A binder for this site had to cover exposed hydrocarbon on a helical surface while accommodating the charged and polar loops around it. Burying greasy side chains is generally favorable, but stripping water from a charge without supplying a partner is costly. The target was an HPr family phosphocarrier protein from Glycomyces, and the binder was a nanobody. Every structure and binding effect described here came from computation, and none from experiment.

Target sequence: MAERRVKVTTEVGIQARPATVFVETAAQSAGEVFIAKTDGERHDAKSILQVLVLDVRPGDEIVLTGDDEDVLDRLAALVSASGTTGEHAGAEDGRDFADIDER

Starting nanobody: QVQLQESGGGLVQAGGSLRLSCAASGRTSNIRIMAWFRQTPGKEREFVAAIDLRNGETLYADSVKGRLTISRGNAKNTVSLQMNVLKPDDTAVYYCAALELTYDYRRLYWGQGTQVTVSS

Predicted complex (target, then binder):
Amino acid sequence: MAERRVKVTTEVGIQARPATVFVETAAQSAGEVFIAKTDGERHDAKSILQVLVLDVRPGDEIVLTGDDEDVLDRLAALVSASGTTGEHAGAEDGRDFADIDER
Amino acid sequence: QVQLQESGGGLVQAGGSLRLSCAASGRTSNIRIMAWFRQTPGKEREFVAAIDLRNGETLYADSVKGRLTISRGNAKNTVSLQMNVLKPDDTAVYYCAALELTYDYRRLYWGQGTQVTVSS
Repeated sequence: MAERRVKVTTEVGIQARPATVFVETAAQSAGEVFIAKTDGERHDAKSILQVLVLDVRPGDEIVLTGDDEDVLDRLAALVSASGTTGEHAGAEDGRDFADIDER
Repeated sequence: QVQLQESGGGLVQAGGSLRLSCAASGRTSNIRIMAWFRQTPGKEREFVAAIDLRNGETLYADSVKGRLTISRGNAKNTVSLQMNVLKPDDTAVYYCAALELTYDYRRLYWGQGTQVTVSS
């Protein structure tokens, strides 16, 4: 399997719109696609649940793993680019799913 | 916008079972995930289980694996939590949550909570 190490530089990390697009992009690979934080366990990048719970934030480093290098490159680009509009979608009325217990 | 109605809480002896239910109503077309959380007095609210309404995938906290089962109910945007082999440590207020996801935003909705009390 190929590997990509990527620093997350998008404004909202992998949440809201980036999370949906990320998972849909990962699903274009016929093979498995994994995501992990540095030193963390692998998660299924095709699962919106696992991606949201991983709670990837701006500044985090992630490792993408899979057999489809074009898909891995597209995923890396998604987390290295600005969001679609620069908006903080959902931030005003919602919280990150993974942070509920802390608040 | 979205209202969550929990039911099924109550008092049960240790080793017993309960089945909680939650139904989402209102503007539910973009609800993607439903989940259960619980909270005991003096502690932070903790994740229990979640289910992806589109494909049925589930995720559990390690503390409840094998004893608690989340599933989609018979009606749309309804989930249940089957709770087996209950322990006094499972005593908490259980909250249903629903996560609305669109390309443009995410929003988390909460139910009022239902008390589960497990006596020894």

Residues are numbered sequentially along each chain, not by an antibody scheme. Each trial was made on the incumbent, the best design up to that point, and compared with it.

Trial 1 made the change R106P in CDR3, where the arginine lay against the target's Ala16 and formed a salt bridge with its Asp96. The change likely favored complex formation, and the variant became the incumbent. The proline touched the target's Ala16 and Gly94, and the pose shifted. The binder lost contacts with the target's Ile100, but its Asp52 reached Ile48, its Leu101 reached Thr20, and its Arg54 paired with Glu24. Proline restricts the backbone, so a better-seated loop may have outweighed the lost salt bridge.

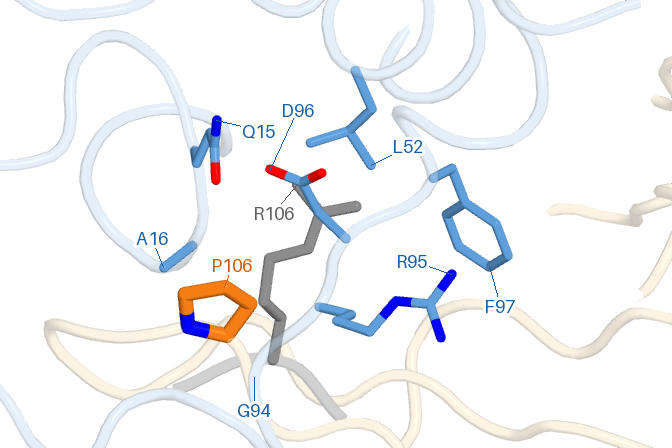
R106P, with the old side chain gray, the new one orange, and target residues including Ala16, Gly94 and Asp96 blue. Throughout, dashed lines are the polar contacts of just the one model drawn; a bond that most other predictions lack is treated as absent in the text.

Trial 2 introduced T58I in CDR2, where the threonine only grazed the target's Leu49. From what the model said, this likely diminished binding, and it was set aside. The variant could not be placed reliably, which the loss of so marginal a contact did not explain.

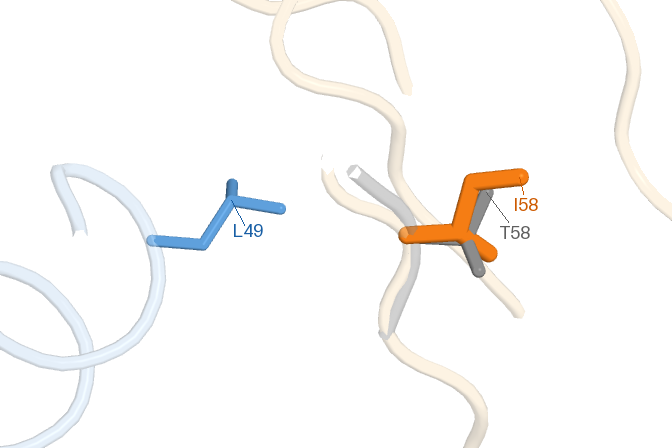
T58I laid onto the earlier design's pose, beside the target's Leu49.

Trial 3 made L108I in CDR3, replacing a leucine that brushed the target's Asp93. With this change, recognition of the target was predicted to improve, and the variant took over as incumbent. The isoleucine rested on the target's Phe97, while the binder's Arg32 largely withdrew from Ile48. Moving the branch nearer the backbone apparently gave this hydrocarbon side chain an aromatic neighbor, a better match than a carboxylate.

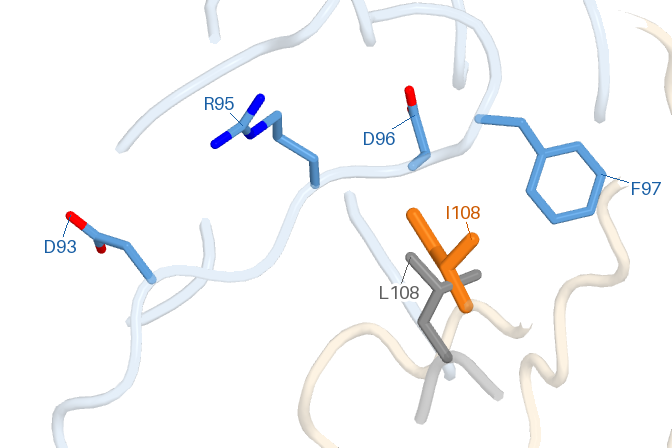
L108I near the target's Asp93 and Phe97.

Trial 4 tested R32Y in CDR1, whose arginine now only skimmed the target's Ile48. Predicted binding was greatly weakened relative to the incumbent, which stayed. No dependable pose emerged. The faint original contact could not account for this, though the arginine may have mattered through its charge or the shape of its loop.

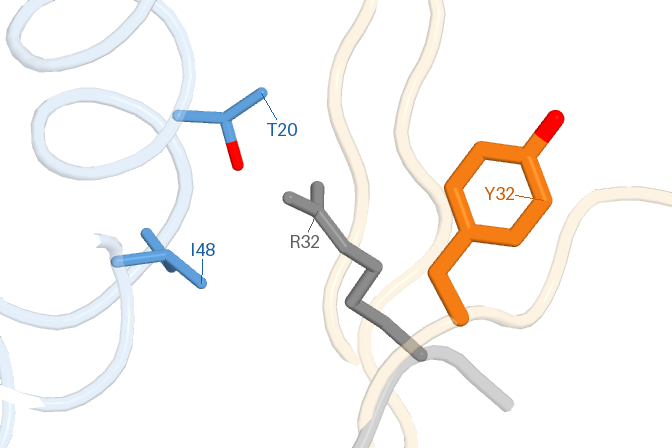
R32Y near the target's Thr20 and Ile48.

Trial 5 made E57H in CDR2, where the glutamate hydrogen-bonded to the target's Ser47 and leaned on its Leu49. For this variant, the computed strength of binding shrank sharply, and the change was dropped. The histidine kept only a glancing touch on Leu49. A short, rigid ring probably could not reproduce the reach of a flexible chain tipped with a good hydrogen-bond acceptor.

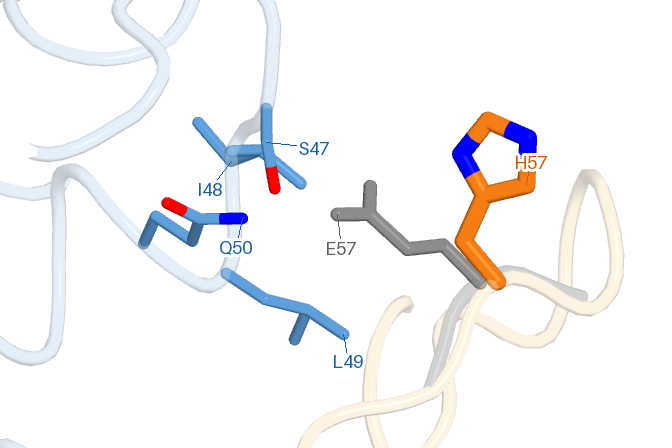
E57H beside the target's Ser47, Ile48, Leu49 and Gln50.

Trial 6 brought L101F into CDR3. The leucine nestled among the target's Ala16, Thr20, Ile48 and Leu52, and its backbone hydrogen-bonded to that of Arg17. Introduced into the binder, the change gave a severely compromised predicted affinity and was discarded. The model found no convincing placement. Phenylalanine is also hydrophobic, so the likely difficulty was fitting a larger, flat ring into a hollow that suited leucine.

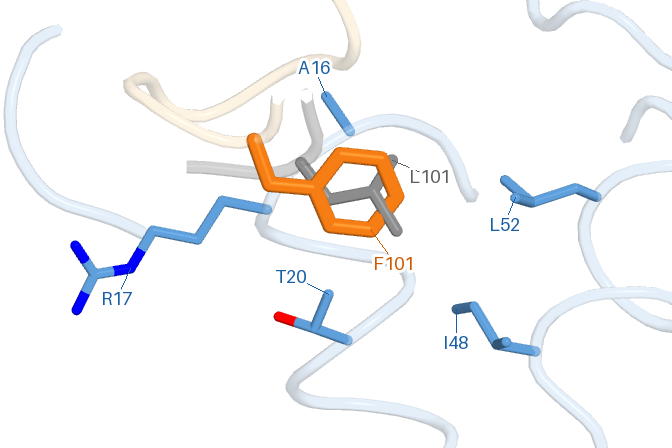
L101F laid onto the earlier design's pose, among the target's Ala16, Arg17, Thr20, Ile48 and Leu52.

Trial 7 combined P106A and I108L in CDR3. In the incumbent, the proline lay against the target's Arg95 and the isoleucine against its Phe97. The pair likely disfavored complex formation strongly and was not kept. The pose became uncertain. A looser backbone and a poorer fit to Phe97 could both have contributed, but this trial could not separate them.

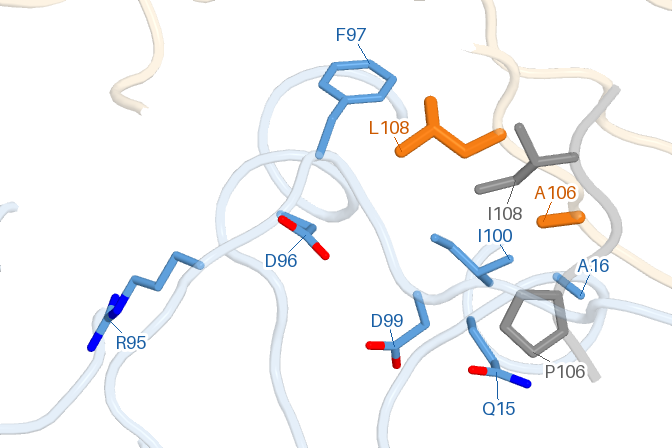
P106A and I108L near the target's Arg95, Asp96 and Phe97.

Trial 8 paired I33W in CDR1 with L99S in CDR3. The isoleucine touched the target's Ile48, Leu49 and Phe97, and the leucine also met Phe97. According to the model, the pair likely diminished binding greatly, so the incumbent stood. No trustworthy complex resulted. Tryptophan may have crowded the hydrophobic patch, or serine may have left part of it uncovered, or both.

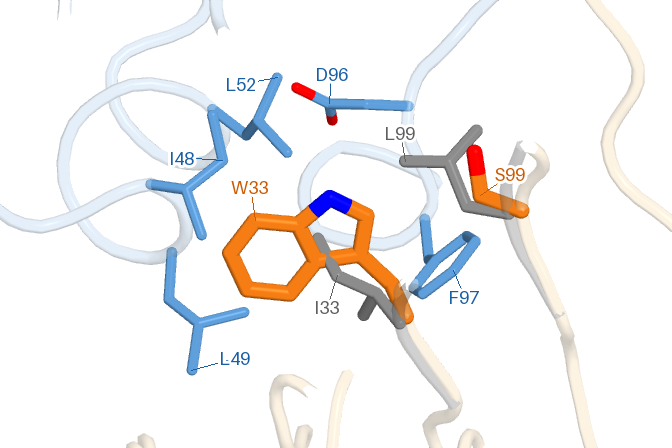
I33W and L99S laid onto the earlier design's pose, by the target's Ile48, Leu49 and Phe97.

Trial 9 made the single change L99Q, at the leucine resting on the target's Phe97. Recognition was expected to deteriorate badly, and the change was rejected. The glutamine left Phe97 and merely brushed the target's Ala16 and Leu52, while the binder's Ile33 lost Ile48. A polar amide probably suited these nonpolar surroundings poorly.

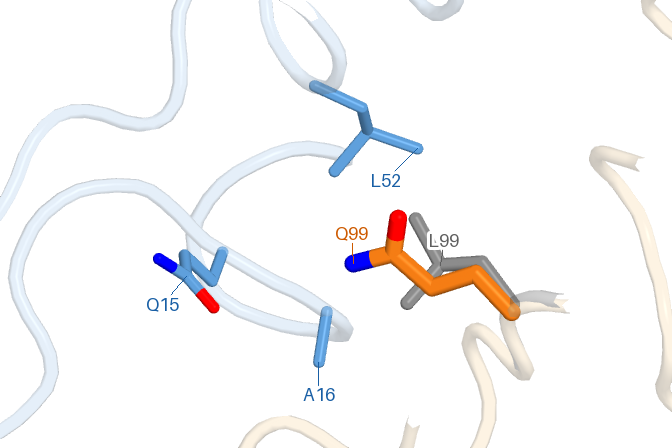
L99Q, with the old binder laid onto the new pose, near the target's Gln15, Ala16 and Leu52.

Trial 10 tried Y105F in CDR3, where the tyrosine touched the target's Ala89. Predicted binding was about unchanged relative to the incumbent, which was retained. The phenylalanine lay against the target's Glu11 and Val12 instead. The hydroxyl thus seemed dispensable, and the ring able to settle for different neighbors.

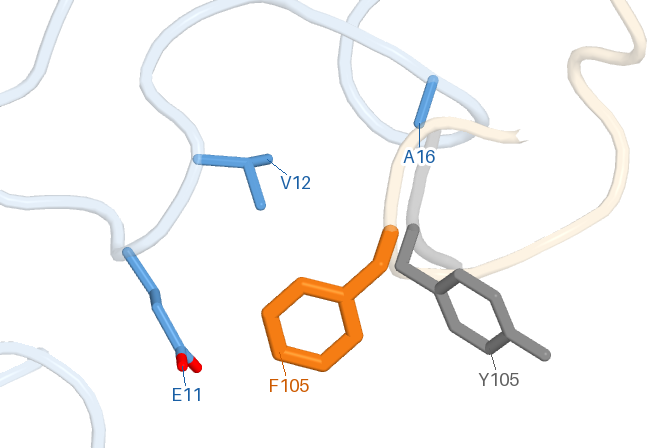
Y105F, with the old binder laid onto the new pose, near the target's Glu11, Val12 and Ala16.

Trial 11 joined D52V in CDR2 with L101I in CDR3. The aspartate lay against the target's Leu49, and the leucine occupied the hollow beside its Arg17. The modelled strength of binding fell steeply, and neither change was kept. The variant had no well-defined pose. Both new residues branch close to the backbone and might have distorted their loops, but neither could be blamed individually.

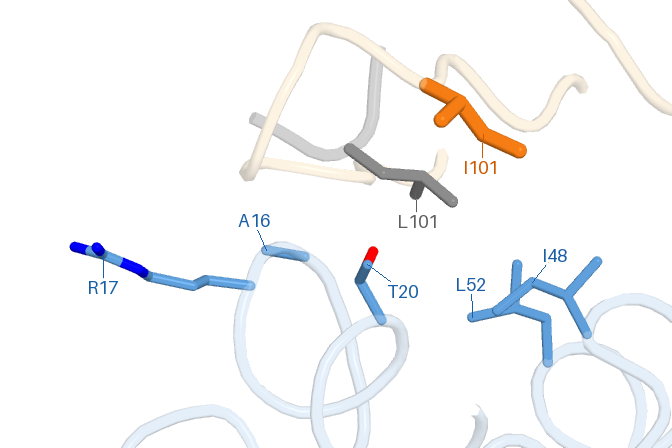
L101I among the target's Ala16, Arg17, Thr20, Ile48 and Leu52.

Trial 12 made P106R, restoring the original arginine in place of the proline that touched the target's Arg95. This gave a heavily compromised predicted affinity, so proline stayed. The arginine lay along the target's Gln15 and hydrogen-bonded to its backbone, but the pose shifted, and the binder's Leu101 lost Ala16, Leu52 and its backbone bond to Arg17. As in trial 1, proline appeared to matter for how the rest of CDR3 sat.

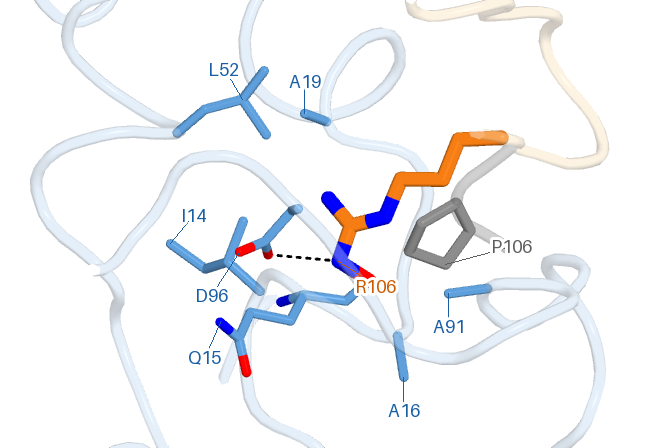
P106R, with the old binder laid onto the new pose, near the target's Gln15, Ala16 and Asp96.

Trial 13 introduced R54S in CDR2, where the arginine no longer had a steady target partner. The change likely left complex formation essentially unaffected and was not adopted. Serine found no lasting contact either, suggesting that the earlier pairing with the target's Glu24 was not needed.

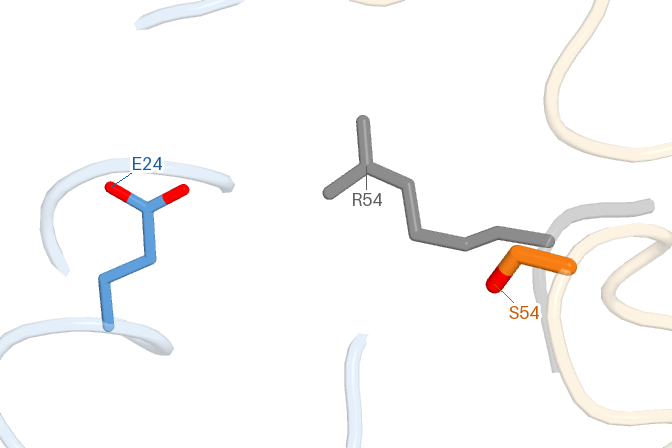
R54S near the target's Glu24.

Trial 14 returned to T58I, now on an incumbent carrying L108I, with the threonine still grazing the target's Leu49. From what the model said, it likely enhanced binding, and the variant became the incumbent. The isoleucine itself hardly touched Leu49, but the binder's Phe47 gained the target's Phe97 and its Pro106 gained Asp96. The benefit therefore seemed indirect. The reversal from trial 2 could have reflected the different background or variability in the prediction.

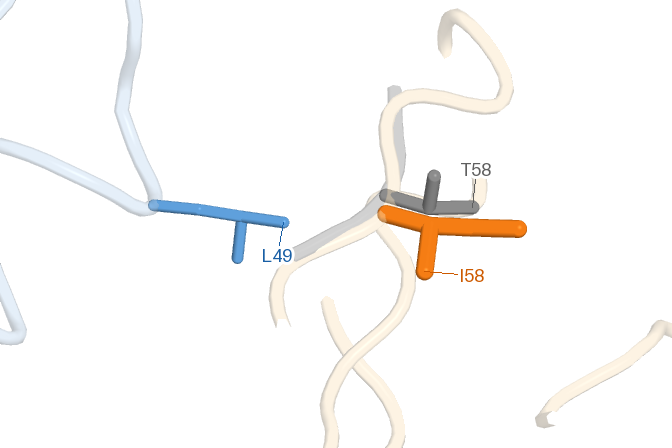
T58I beside the target's Leu49.

Trial 15 made E57Y, at the glutamate that hydrogen-bonded to the target's Ser47 and lay against both it and Leu49. Recognition was predicted to deteriorate markedly, and glutamate was kept. The model could not settle on a pose. As with histidine, a ring seemed a poor substitute for the slender acidic side chain, even though tyrosine can form hydrogen bonds.

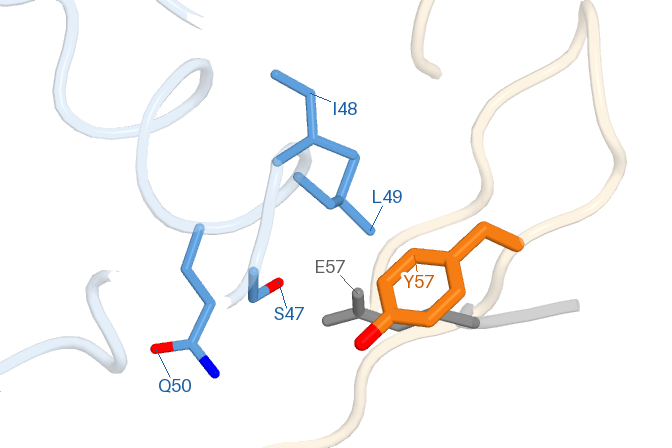
E57Y beside the target's Ser47, Ile48, Leu49 and Gln50.

Trial 16 tested I33F in CDR1, where the isoleucine then touched the target's Ile48 and Leu49. Predicted binding was much weakened relative to the incumbent, which remained. The phenylalanine retained only Leu49, and the binder adopted a different pose. Together with the tryptophan variant, this suggested little room for an aromatic ring.

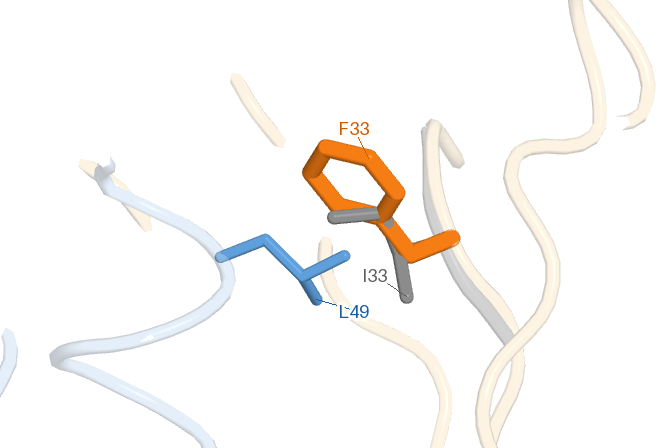
I33F, with the old binder laid onto the new pose, beside the target's Leu49.

Trial 17 combined A50G in CDR2 with L99M in CDR3. The alanine touched the target's Leu49, and the leucine its Phe97. For this variant, the computed strength of binding grew, making it the incumbent. The methionine spanned the target's Leu52 and Phe97, while the glycine scarcely met Leu49. As the pose shifted, the binder's Arg45, Phe47 and Glu57 lost packing against Ile100, Phe97 and Ser47 respectively, and its Asp62 came near the target's like-charged Glu41. Methionine's flexible nonpolar reach, perhaps with room freed by glycine, may have outweighed these costs, though neither change was tested alone.

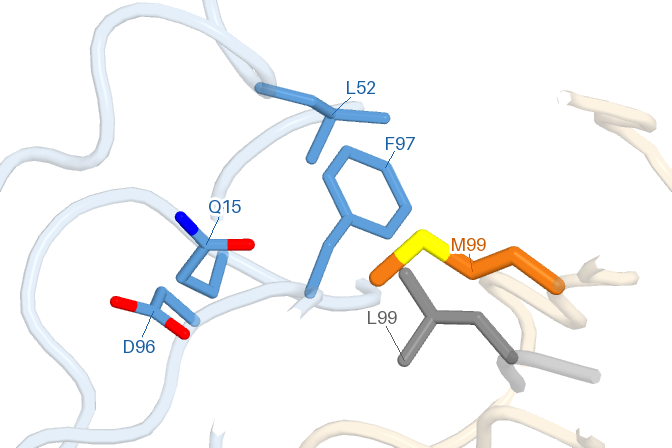
L99M near the target's Leu52 and Phe97.

Trial 18 paired S29F in CDR1 with R54F in CDR2, neither position having a steady target contact. Together they gave a predicted affinity that was roughly conserved, and the incumbent stayed. Neither ring found a stable partner, so the added hydrophobic surface presumably had nothing to cover.

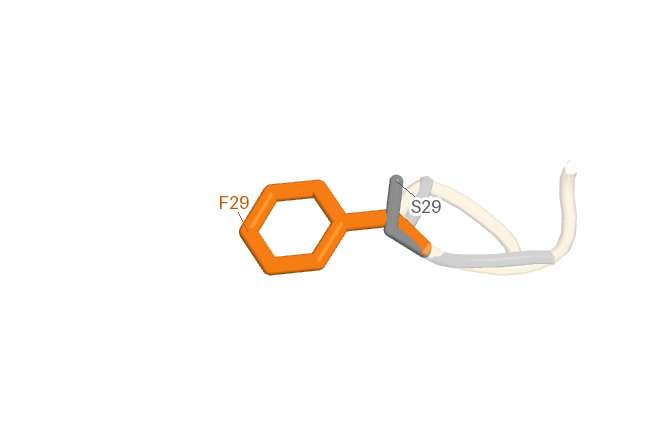
S29F, with the old binder laid onto the new pose and no target residue close enough to draw.

The best design overall came from trial 17 and carried A50G, T58I, L99M, R106P and L108I. It was predicted to bind far better than the starting nanobody, with a confidently modelled interface.

Final nanobody: QVQLQESGGGLVQAGGSLRLSCAASGRTSNIRIMAWFRQTPGKEREFVAGIDLRNGEILYADSVKGRLTISRGNAKNTVSLQMNVLKPDDTAVYYCAAMELTYDYPRIYWGQGTQVTVSS

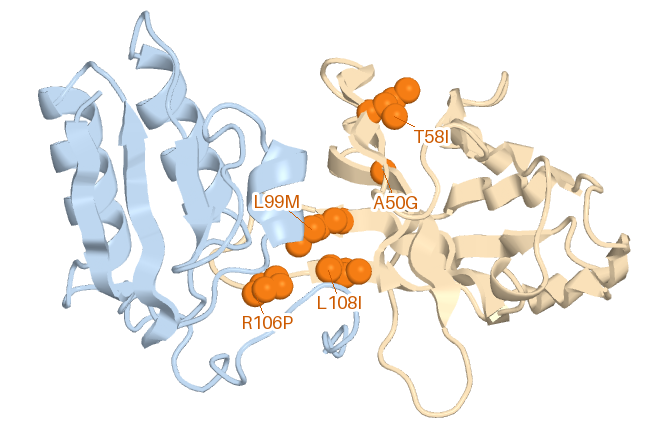
The whole final complex, with the target pale blue, the binder pale orange and side chains that differ from the start as orange spheres.

For this target, the predictions favored closely fitting nonpolar side chains. The binder's Leu101 filled the hollow formed by the target's Ala16, Thr20, Ile48 and Leu52. Its Met99 and Ile108, with framework Phe37 and Trp110, surrounded the target's Phe97, while its Ile33, Asp52 and Leu59 covered Leu49. Polar contacts completed the fit: the binder's Glu57 hydrogen-bonded to the target's Ser47, and the target's Arg17 made backbone bonds with Leu101 and Tyr103 and a salt bridge with Asp104. Proline was preferred at binder position 106, apparently for loop shape, whereas positions 29, 54 and 105 tolerated the changes tried. The predictions argued against aromatic rings at binder positions 32, 33, 57 and 101, a polar side chain at 99, and arginine at 106.